Sequence edits to a minibinder against a bacterial ATPase

Target, a bacterial ATPase or one domain of it: MAGLIVIGSEGMIKGFRLAGFEVMEAPPPKTDATALVERLEEEGRYAIIFMEDGLFNSISEETMRRIRKKGLPVIVPLSVSAGWKEKVREESPVARLIRRAIGYHIKIKK

Starting binder, 80 residues: SLRRALRRLLRALQRSPEGRALLRDVRRQFGRRVERRARRNMRRIIRDVDAGRIDPSSAEQVRILALAAVVRAVADEILQ

Modelled complex:
């Protein structure tokens, strides 16, 4: 089975771990997201990396362009805390996740 | 009682107007195949909570479990 990992803060990954995902704690202020993604890319163990959006947004544009051109790993941002606290007319957190995932050209069977 | 209340919250998310809207959005964006997988994944998680195999400790964890059901369905589609 191709590798899949969820990376983010303790609160986020605790829930994903309960759901049976492989997880990695990587708190956004302390983690060099560019270096992390480059290391995981080099190791080649994961086809998909789900990453908390704060951490995702700190990855350098150069590294993201290179990885997108290469095609793997697919890096998908997750927004779990902001979505649950947004006010009237807010999207569900999952709808926001899905919309962001589509923005990274994830192919879904029609 | 806390566990029971959290199980009820997870079931309600699947069957509520909010849960149905979520799954409708999944269907619109990823298609019927991904929606069906997400529903199946949610039912599996509910069974695991009922059996005590998964023990969420907060409403936030329950909501993350629902998100994880969708995330797994999307991931499976990408990898197939």

The site was largely hydrophobic. Binder helix 4 lay across target Leu4, Phe16, Leu18, Ala19, Phe21, Ile48 and Phe50, while helix 2 met target Val94 and Ile98. All structures were computed, and each change in binding came from a model's assessment of the predicted interface, with nothing measured.

Each candidate was made by editing the incumbent, the best binder up to that point, and was compared with it. Edits were carried forward only when a candidate replaced the incumbent.

1. Ala5Glu/Phe30Tyr changed a helix 1 alanine with no stable target contact and a helix 2 phenylalanine resting on target Ile98. The predicted effect was positive, and this candidate became the incumbent. Neither new residue held a contact, but the binder shifted, bringing its Ile64 against target Val80 and its Val71 against target Leu78. The benefit may have been indirect.

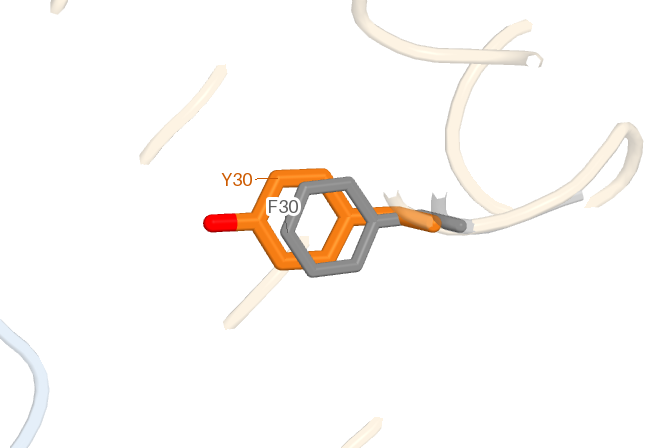
Phe30Tyr, with the old binder overlaid on the new pose; close-ups show old side chains gray, new ones orange and target residues blue, though none was near enough here. In every panel, a dashed line is a polar contact in that particular model; a bond that most other predictions lack is treated as absent in the text.

2. In Leu13Gln/Glu60Lys/Arg63Tyr, only the arginine had been in steady contact, with target Ile102. The modelled interface deteriorated. Binder Lys60 reached target Trp84 and binder Tyr63 hydrogen-bonded to the backbone of target Arg100, but these gains perhaps failed to offset the separation of binder Ile64 from target Val80.

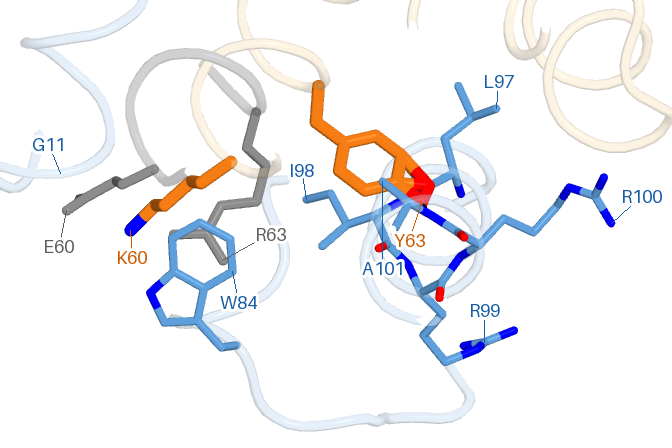
Arg63Tyr and Glu60Lys, with target Trp84, Arg100 and neighbours.

3. Gly19Phe/Arg63Ala replaced a noncontacting helix 2 glycine and the same arginine on target Ile102. The predicted effect was negative. Binder Phe19 only grazed target Ile102, and binder Ala63 met target Ala101. Packing was both gained and lost elsewhere, leaving no clear cause.

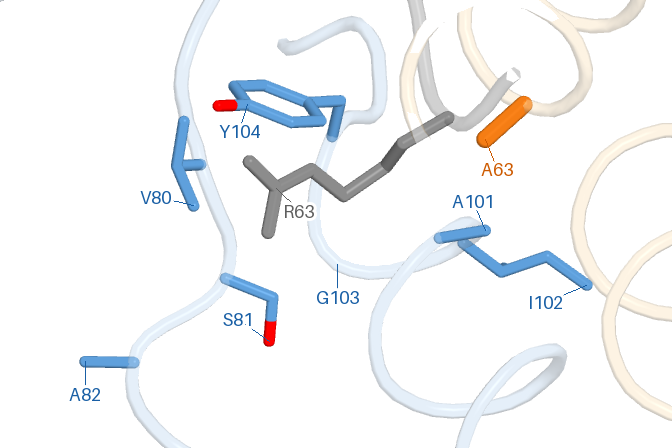
Arg63Ala, with target Val80, Ala101, Ile102 and Tyr104.

4. Leu22Pro/Leu67Phe/Leu79Val altered three leucines: the first had no steady partner, the second touched target Phe16 and Val80, and the third target Ala2 and Ile48. The modelled interface deteriorated sharply. Binder Phe67 spread over target Phe16, Leu78 and Tyr104 to Ile106, while binder Val79 kept the leucine's partners. Proline, which lacks a backbone amide hydrogen, may have disrupted helix 2.

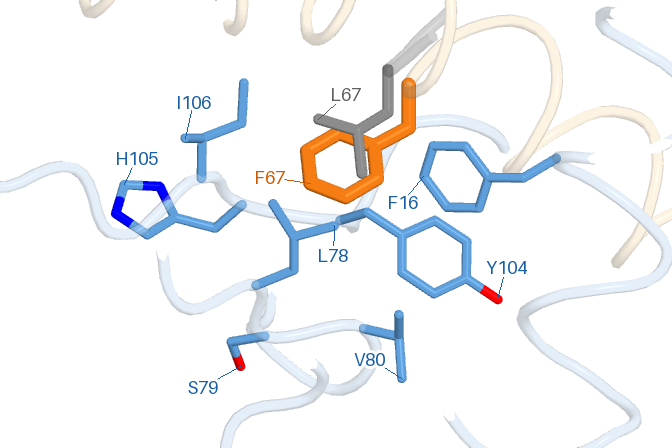
Leu67Phe, with target Phe16, Leu78, Tyr104, His105 and Ile106.

5. Leu6Ile/Leu13Phe exchanged two helix 1 leucines that lacked persistent target contacts. A strongly negative predicted effect followed. Binder Phe13 brushed target Ile98, and binder Leu67 left target Val80. The new shapes possibly disturbed packing among the binder's own helices.

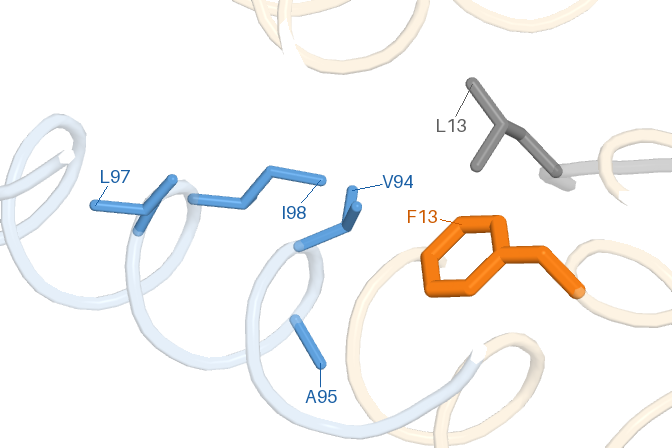
Leu13Phe, with target Val94, Ala95, Leu97 and Ile98.

6. Leu6Asp/Gly19Lys placed charges at two positions without regular target partners. The modelled interface deteriorated. Neither charge found a partner, and binder Leu67 again lost target Val80. Aspartate, a poor helix former, may have unsettled helix 1.

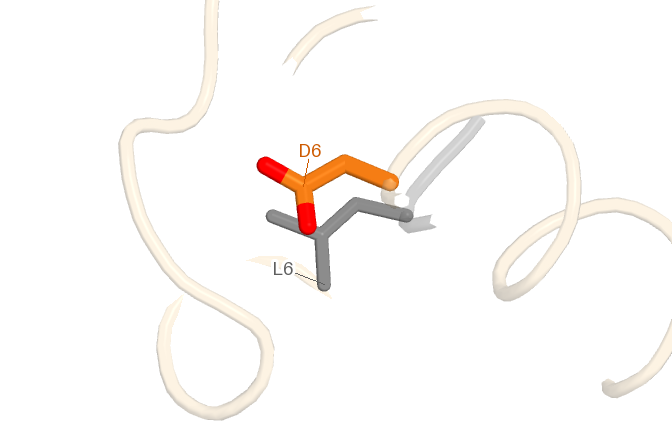
Leu6Asp, with the old binder overlaid on the new pose and no target residue within range.

7. Arg63Ala/Ala66Pro/Leu79Arg edited helix 4, where the arginine touched target Ile102, the alanine had no stable partner and the leucine touched target Ala2 and Ile48. The modelled interface improved, giving a new incumbent. Binder Ala63 kept target Ile102 and formed a backbone hydrogen bond to target Tyr104, against which binder Pro66 also rested; binder Arg79 retained target Ile48. Compact side chains may have let the helix approach more closely, although Arg63Ala had also appeared in the unfavorable candidate 3, and no edit was isolated.

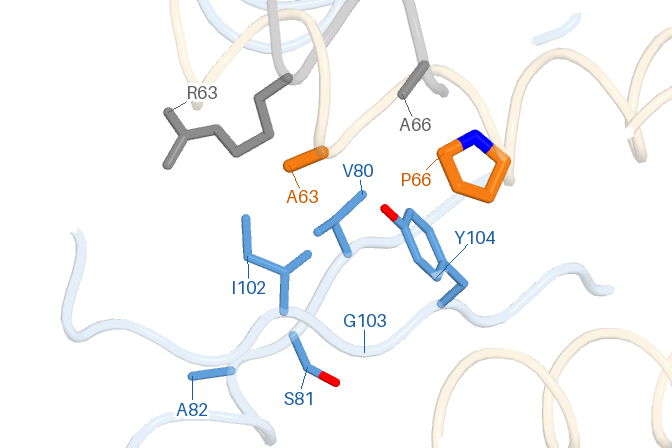
Arg63Ala and Ala66Pro, with target Ile102, Gly103 and Tyr104.

8. Leu67Ile/Asp76Glu changed a leucine lying against target Phe16, Tyr104 and Ile106, and an aspartate without a steady contact. The predicted effect was positive, and both edits passed into the incumbent. Binder Ile67 now met target Val80 and Trp84, while binder Glu76 remained unengaged. In the shifted pose, helix 1 reached target Pro93 and Arg96. The β-branched isoleucine plausibly suited this different hydrophobic arrangement, though glutamate's greater helix propensity could also have contributed.

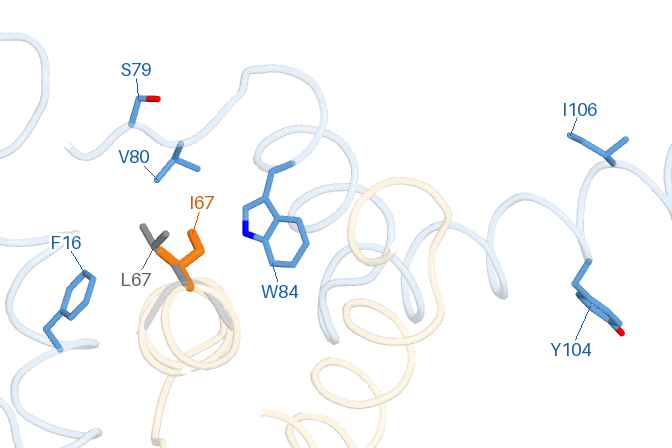
Leu67Ile, with target Phe16, Val80, Trp84, Tyr104 and Ile106.

9. Pro56Ser/Glu60Asp replaced a loop proline on target Leu18 and a glutamate that skimmed target Gly11 and Lys14. The modelled interface deteriorated greatly. Binder Ser56 kept the proline's partner and binder Asp60 formed a salt bridge with target Arg100, but helix 1 lost contacts with target Pro93 and Arg96. A more flexible loop may have allowed the shift.

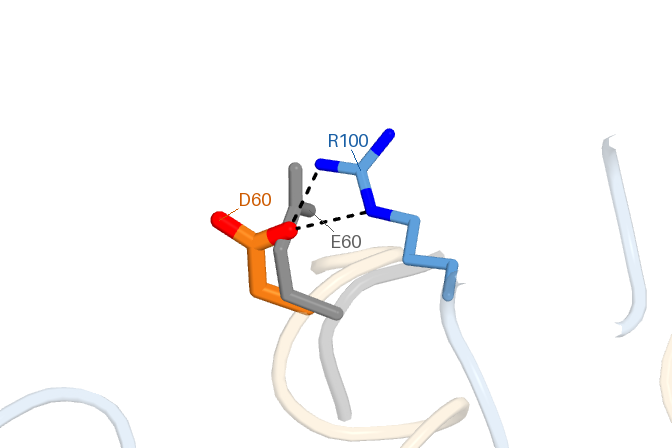
Glu60Asp and target Arg100, with the old binder overlaid on the new pose.

10. Glu5Leu/Leu22Thr removed a glutamate that touched target Pro93 and formed a salt bridge with target Arg96, and a leucine now on target Trp84. The predicted effect was strongly negative. Binder Leu5 moved to target Leu97, and binder Thr22 held no contact. Loss of the charge pair, of packing around the tryptophan, or of both was probably responsible.

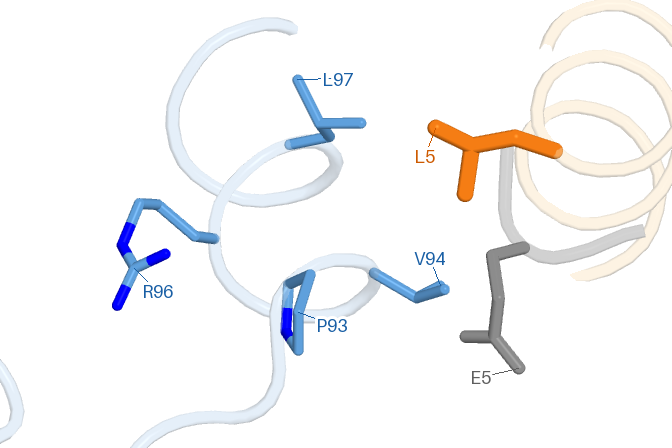
Glu5Leu, with target Pro93, Val94, Arg96 and Leu97.

11. In Leu9Ile/Glu18Arg, the leucine had touched target Glu91, and the glutamate target Trp84 and Lys87. The modelled interface deteriorated markedly. Only glancing contacts replaced these, from binder Ile9 to target Leu97 and from binder Arg18 to target Arg99 and Ile102. A positive charge beside target Lys87 may have disfavored the earlier pose.

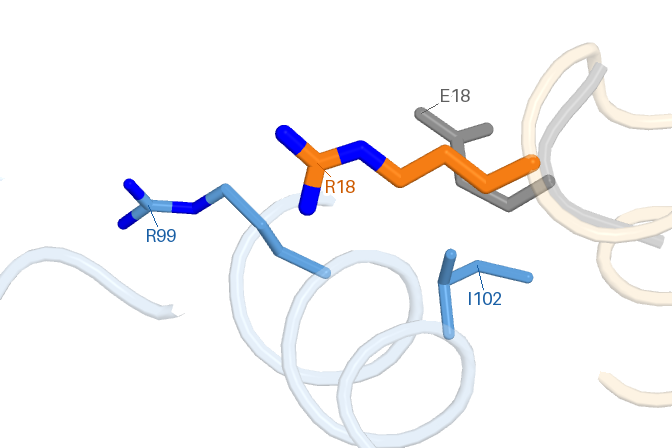
Glu18Arg and target Arg99 and Ile102, with the old binder overlaid on the new pose.

12. Leu6Phe/Leu22Gln replaced leucines resting on target Pro93 and Trp84, respectively. The predicted effect was large and negative. The binder stayed in place, yet neither new residue kept a target contact. The ring may have fitted poorly, and polar glutamine was probably a weak substitute for leucine against tryptophan.

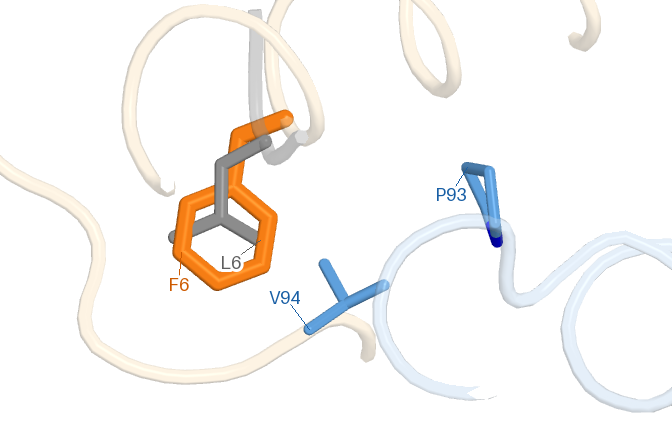
Leu6Phe, with target Pro93 and Val94.

13. Leu13Ile/Arg79Leu changed a leucine contacting target Trp84, Lys87 and Val88, and reverted an arginine that touched target Ile48 and hydrogen-bonded to the backbone of target Ala2. The modelled interface deteriorated substantially. Binder Ile13 disengaged, and binder Leu79 kept only target Ile48. Either the altered branching or the missing hydrogen bond could have mattered.

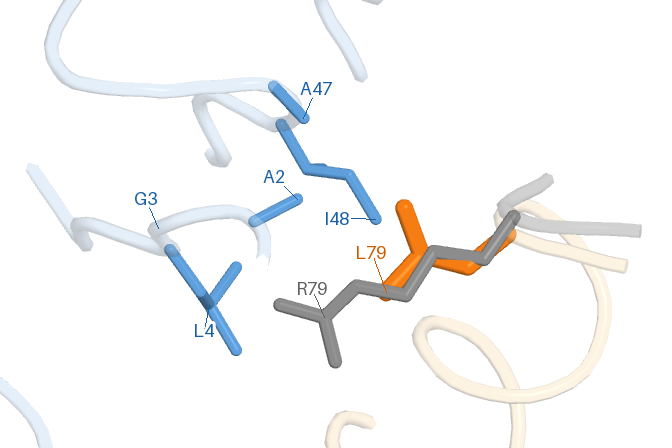
Arg79Leu, with target Ala2, Gly3, Leu4 and Ile48.

14. Arg8Ala/Val71Tyr/Arg72Val replaced an arginine near the like-charged target Arg96, a valine against target Phe16, Phe21 and Phe50, and an arginine that touched target Phe21 and hydrogen-bonded to the backbone of target Ala19. The predicted effect was strongly negative. The binder could not be placed reliably, so new contacts were unknown. Tyrosine may have overfilled the space among the phenylalanines.

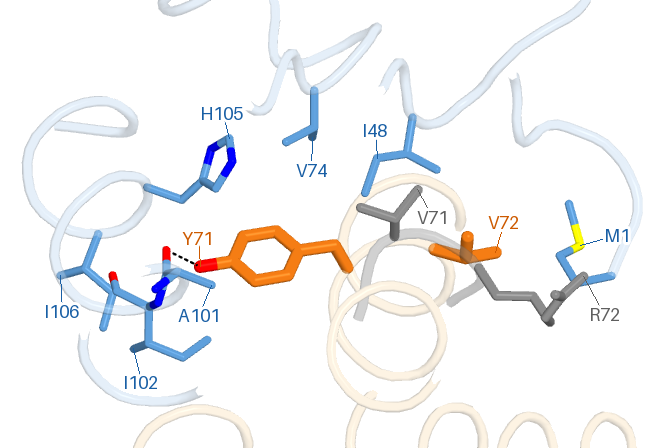
Val71Tyr and Arg72Val, with target Ile48, Val74, Ile102 and Ile106.

15. Ser16Tyr/Glu60Tyr/Ala68Leu enlarged a loop serine on target Lys87, the glutamate grazing target Gly11 and Lys14, and an alanine against target Phe16 and Phe21. The modelled interface deteriorated severely. No dependable binding arrangement emerged. Crowding by leucine where a methyl group had fitted was one plausible cause.

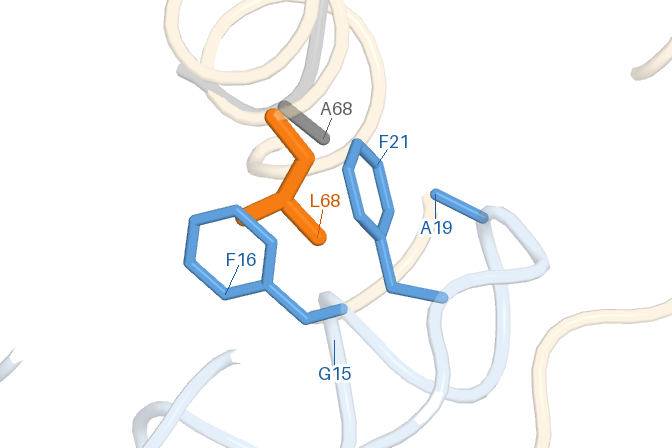
Ala68Leu, overlaid on the incumbent's pose, with target Gly15, Phe16, Ala19 and Phe21.

16. Gln61Ala/Ile64Val shortened a glutamine on target Lys14, Gly15 and Leu18 and an isoleucine on target Met12, Gly15 and Phe16. A large negative predicted effect resulted. Binder Ala61 retained only target Lys14, and binder Val64 no longer reached target Met12. The smaller side chains probably left this target helix poorly covered.

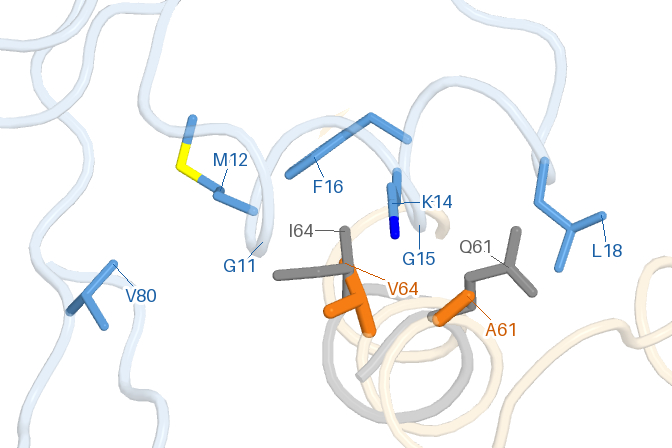
Ile64Val and Gln61Ala, with target Met12, Lys14, Gly15, Phe16 and Leu18.

17. Ile64Asp/Arg79Tyr changed that same isoleucine on target Met12, Gly15 and Phe16, and the arginine at target Ala2 and Ile48. The modelled interface deteriorated steeply. Both new residues hydrogen-bonded to the target backbone, and binder Asp64 paired with target Lys85 while losing target Met12. These bonds probably did not repay the cost of placing a charge against a hydrophobic surface.

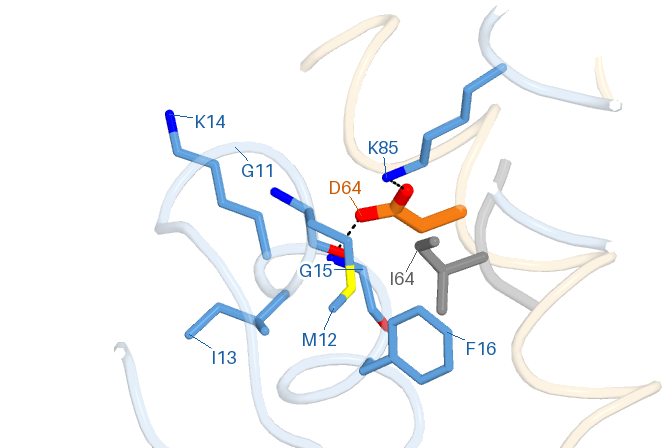
Ile64Asp, with target Met12, Gly15, Phe16 and Lys85.

18. Leu22Met/Ala75Phe replaced the leucine on target Trp84 and an alanine against target Leu4 and Phe50. The predicted effect was negative by a wide margin. The pose held, but binder Met22 had no stable contact, and binder Phe75 traded target Phe50 for Ile48. Methionine may have covered the tryptophan poorly, or the ring may have been too bulky.

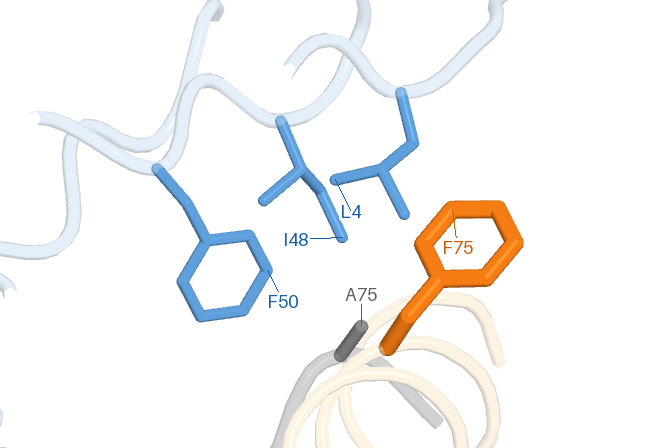
Ala75Phe, with target Leu4, Ile48 and Phe50.

19. Ile54Met/Gln61Asn altered a loop isoleucine on target Leu18 and the glutamine spanning target Lys14, Gly15 and Leu18. The modelled interface deteriorated greatly. Both new residues touched only target Leu18, and the binder shifted. Like alanine earlier, asparagine may have lacked glutamine's reach.

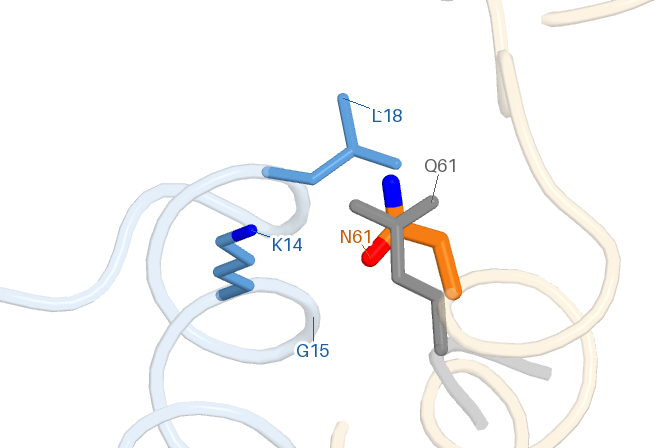
Gln61Asn, with target Lys14, Gly15 and Leu18.

The best design overall was candidate 8: SLRRELRRLLRALQRSPEGRALLRDVRRQYGRRVERRARRNMRRIIRDVDAGRIDPSSAEQVAILPIAAVVRAVAEEIRQ

It carried Ala5Glu/Phe30Tyr/Arg63Ala/Ala66Pro/Leu67Ile/Asp76Glu/Leu79Arg. Its interface was confidently predicted and, as modelled, greatly improved over the start.

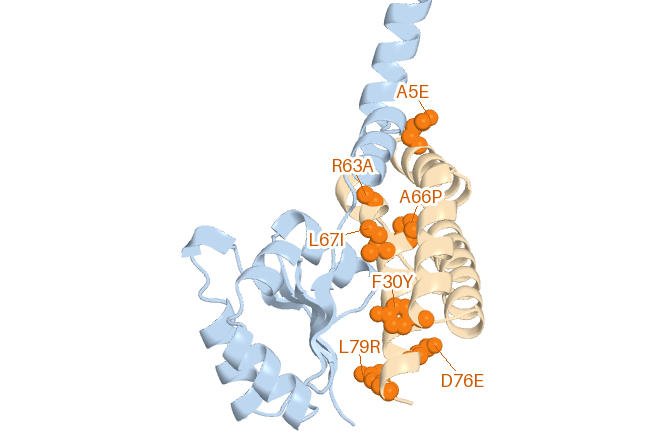
The final complex, with the target pale blue, the binder pale orange and side chains differing from the start as orange spheres.

The predictions favored a binder whose helix 4 matched the target's hydrophobic face in side-chain size, although combined edits left each positional preference an inference. Binder Ile64 covered target Met12 and Phe16, while the small binder residues Ala68, Val71 and Ala75 fitted the cluster of target Phe16, Phe21 and Phe50. At the edges, long polar side chains were favored: binder Gln61 lay along a target helix, and binder Arg72 and Arg79 hydrogen-bonded to the target backbone.

The predictions also favored surrounding target Trp84 with aliphatic binder residues (Leu13, Leu22 and Ile67) and compact ones (Ala63 and Pro66), and placing binder Glu5 and Glu18 near target Arg96 and Lys87. They disfavored candidates with bulk at binder positions 68, 71 or 75, shorter side chains at 61 or 64, charge at 64, or replacements for the leucines at 6, 9, 13 and 22. New salt bridges or hydrogen bonds did not rescue candidates that lost the established packing.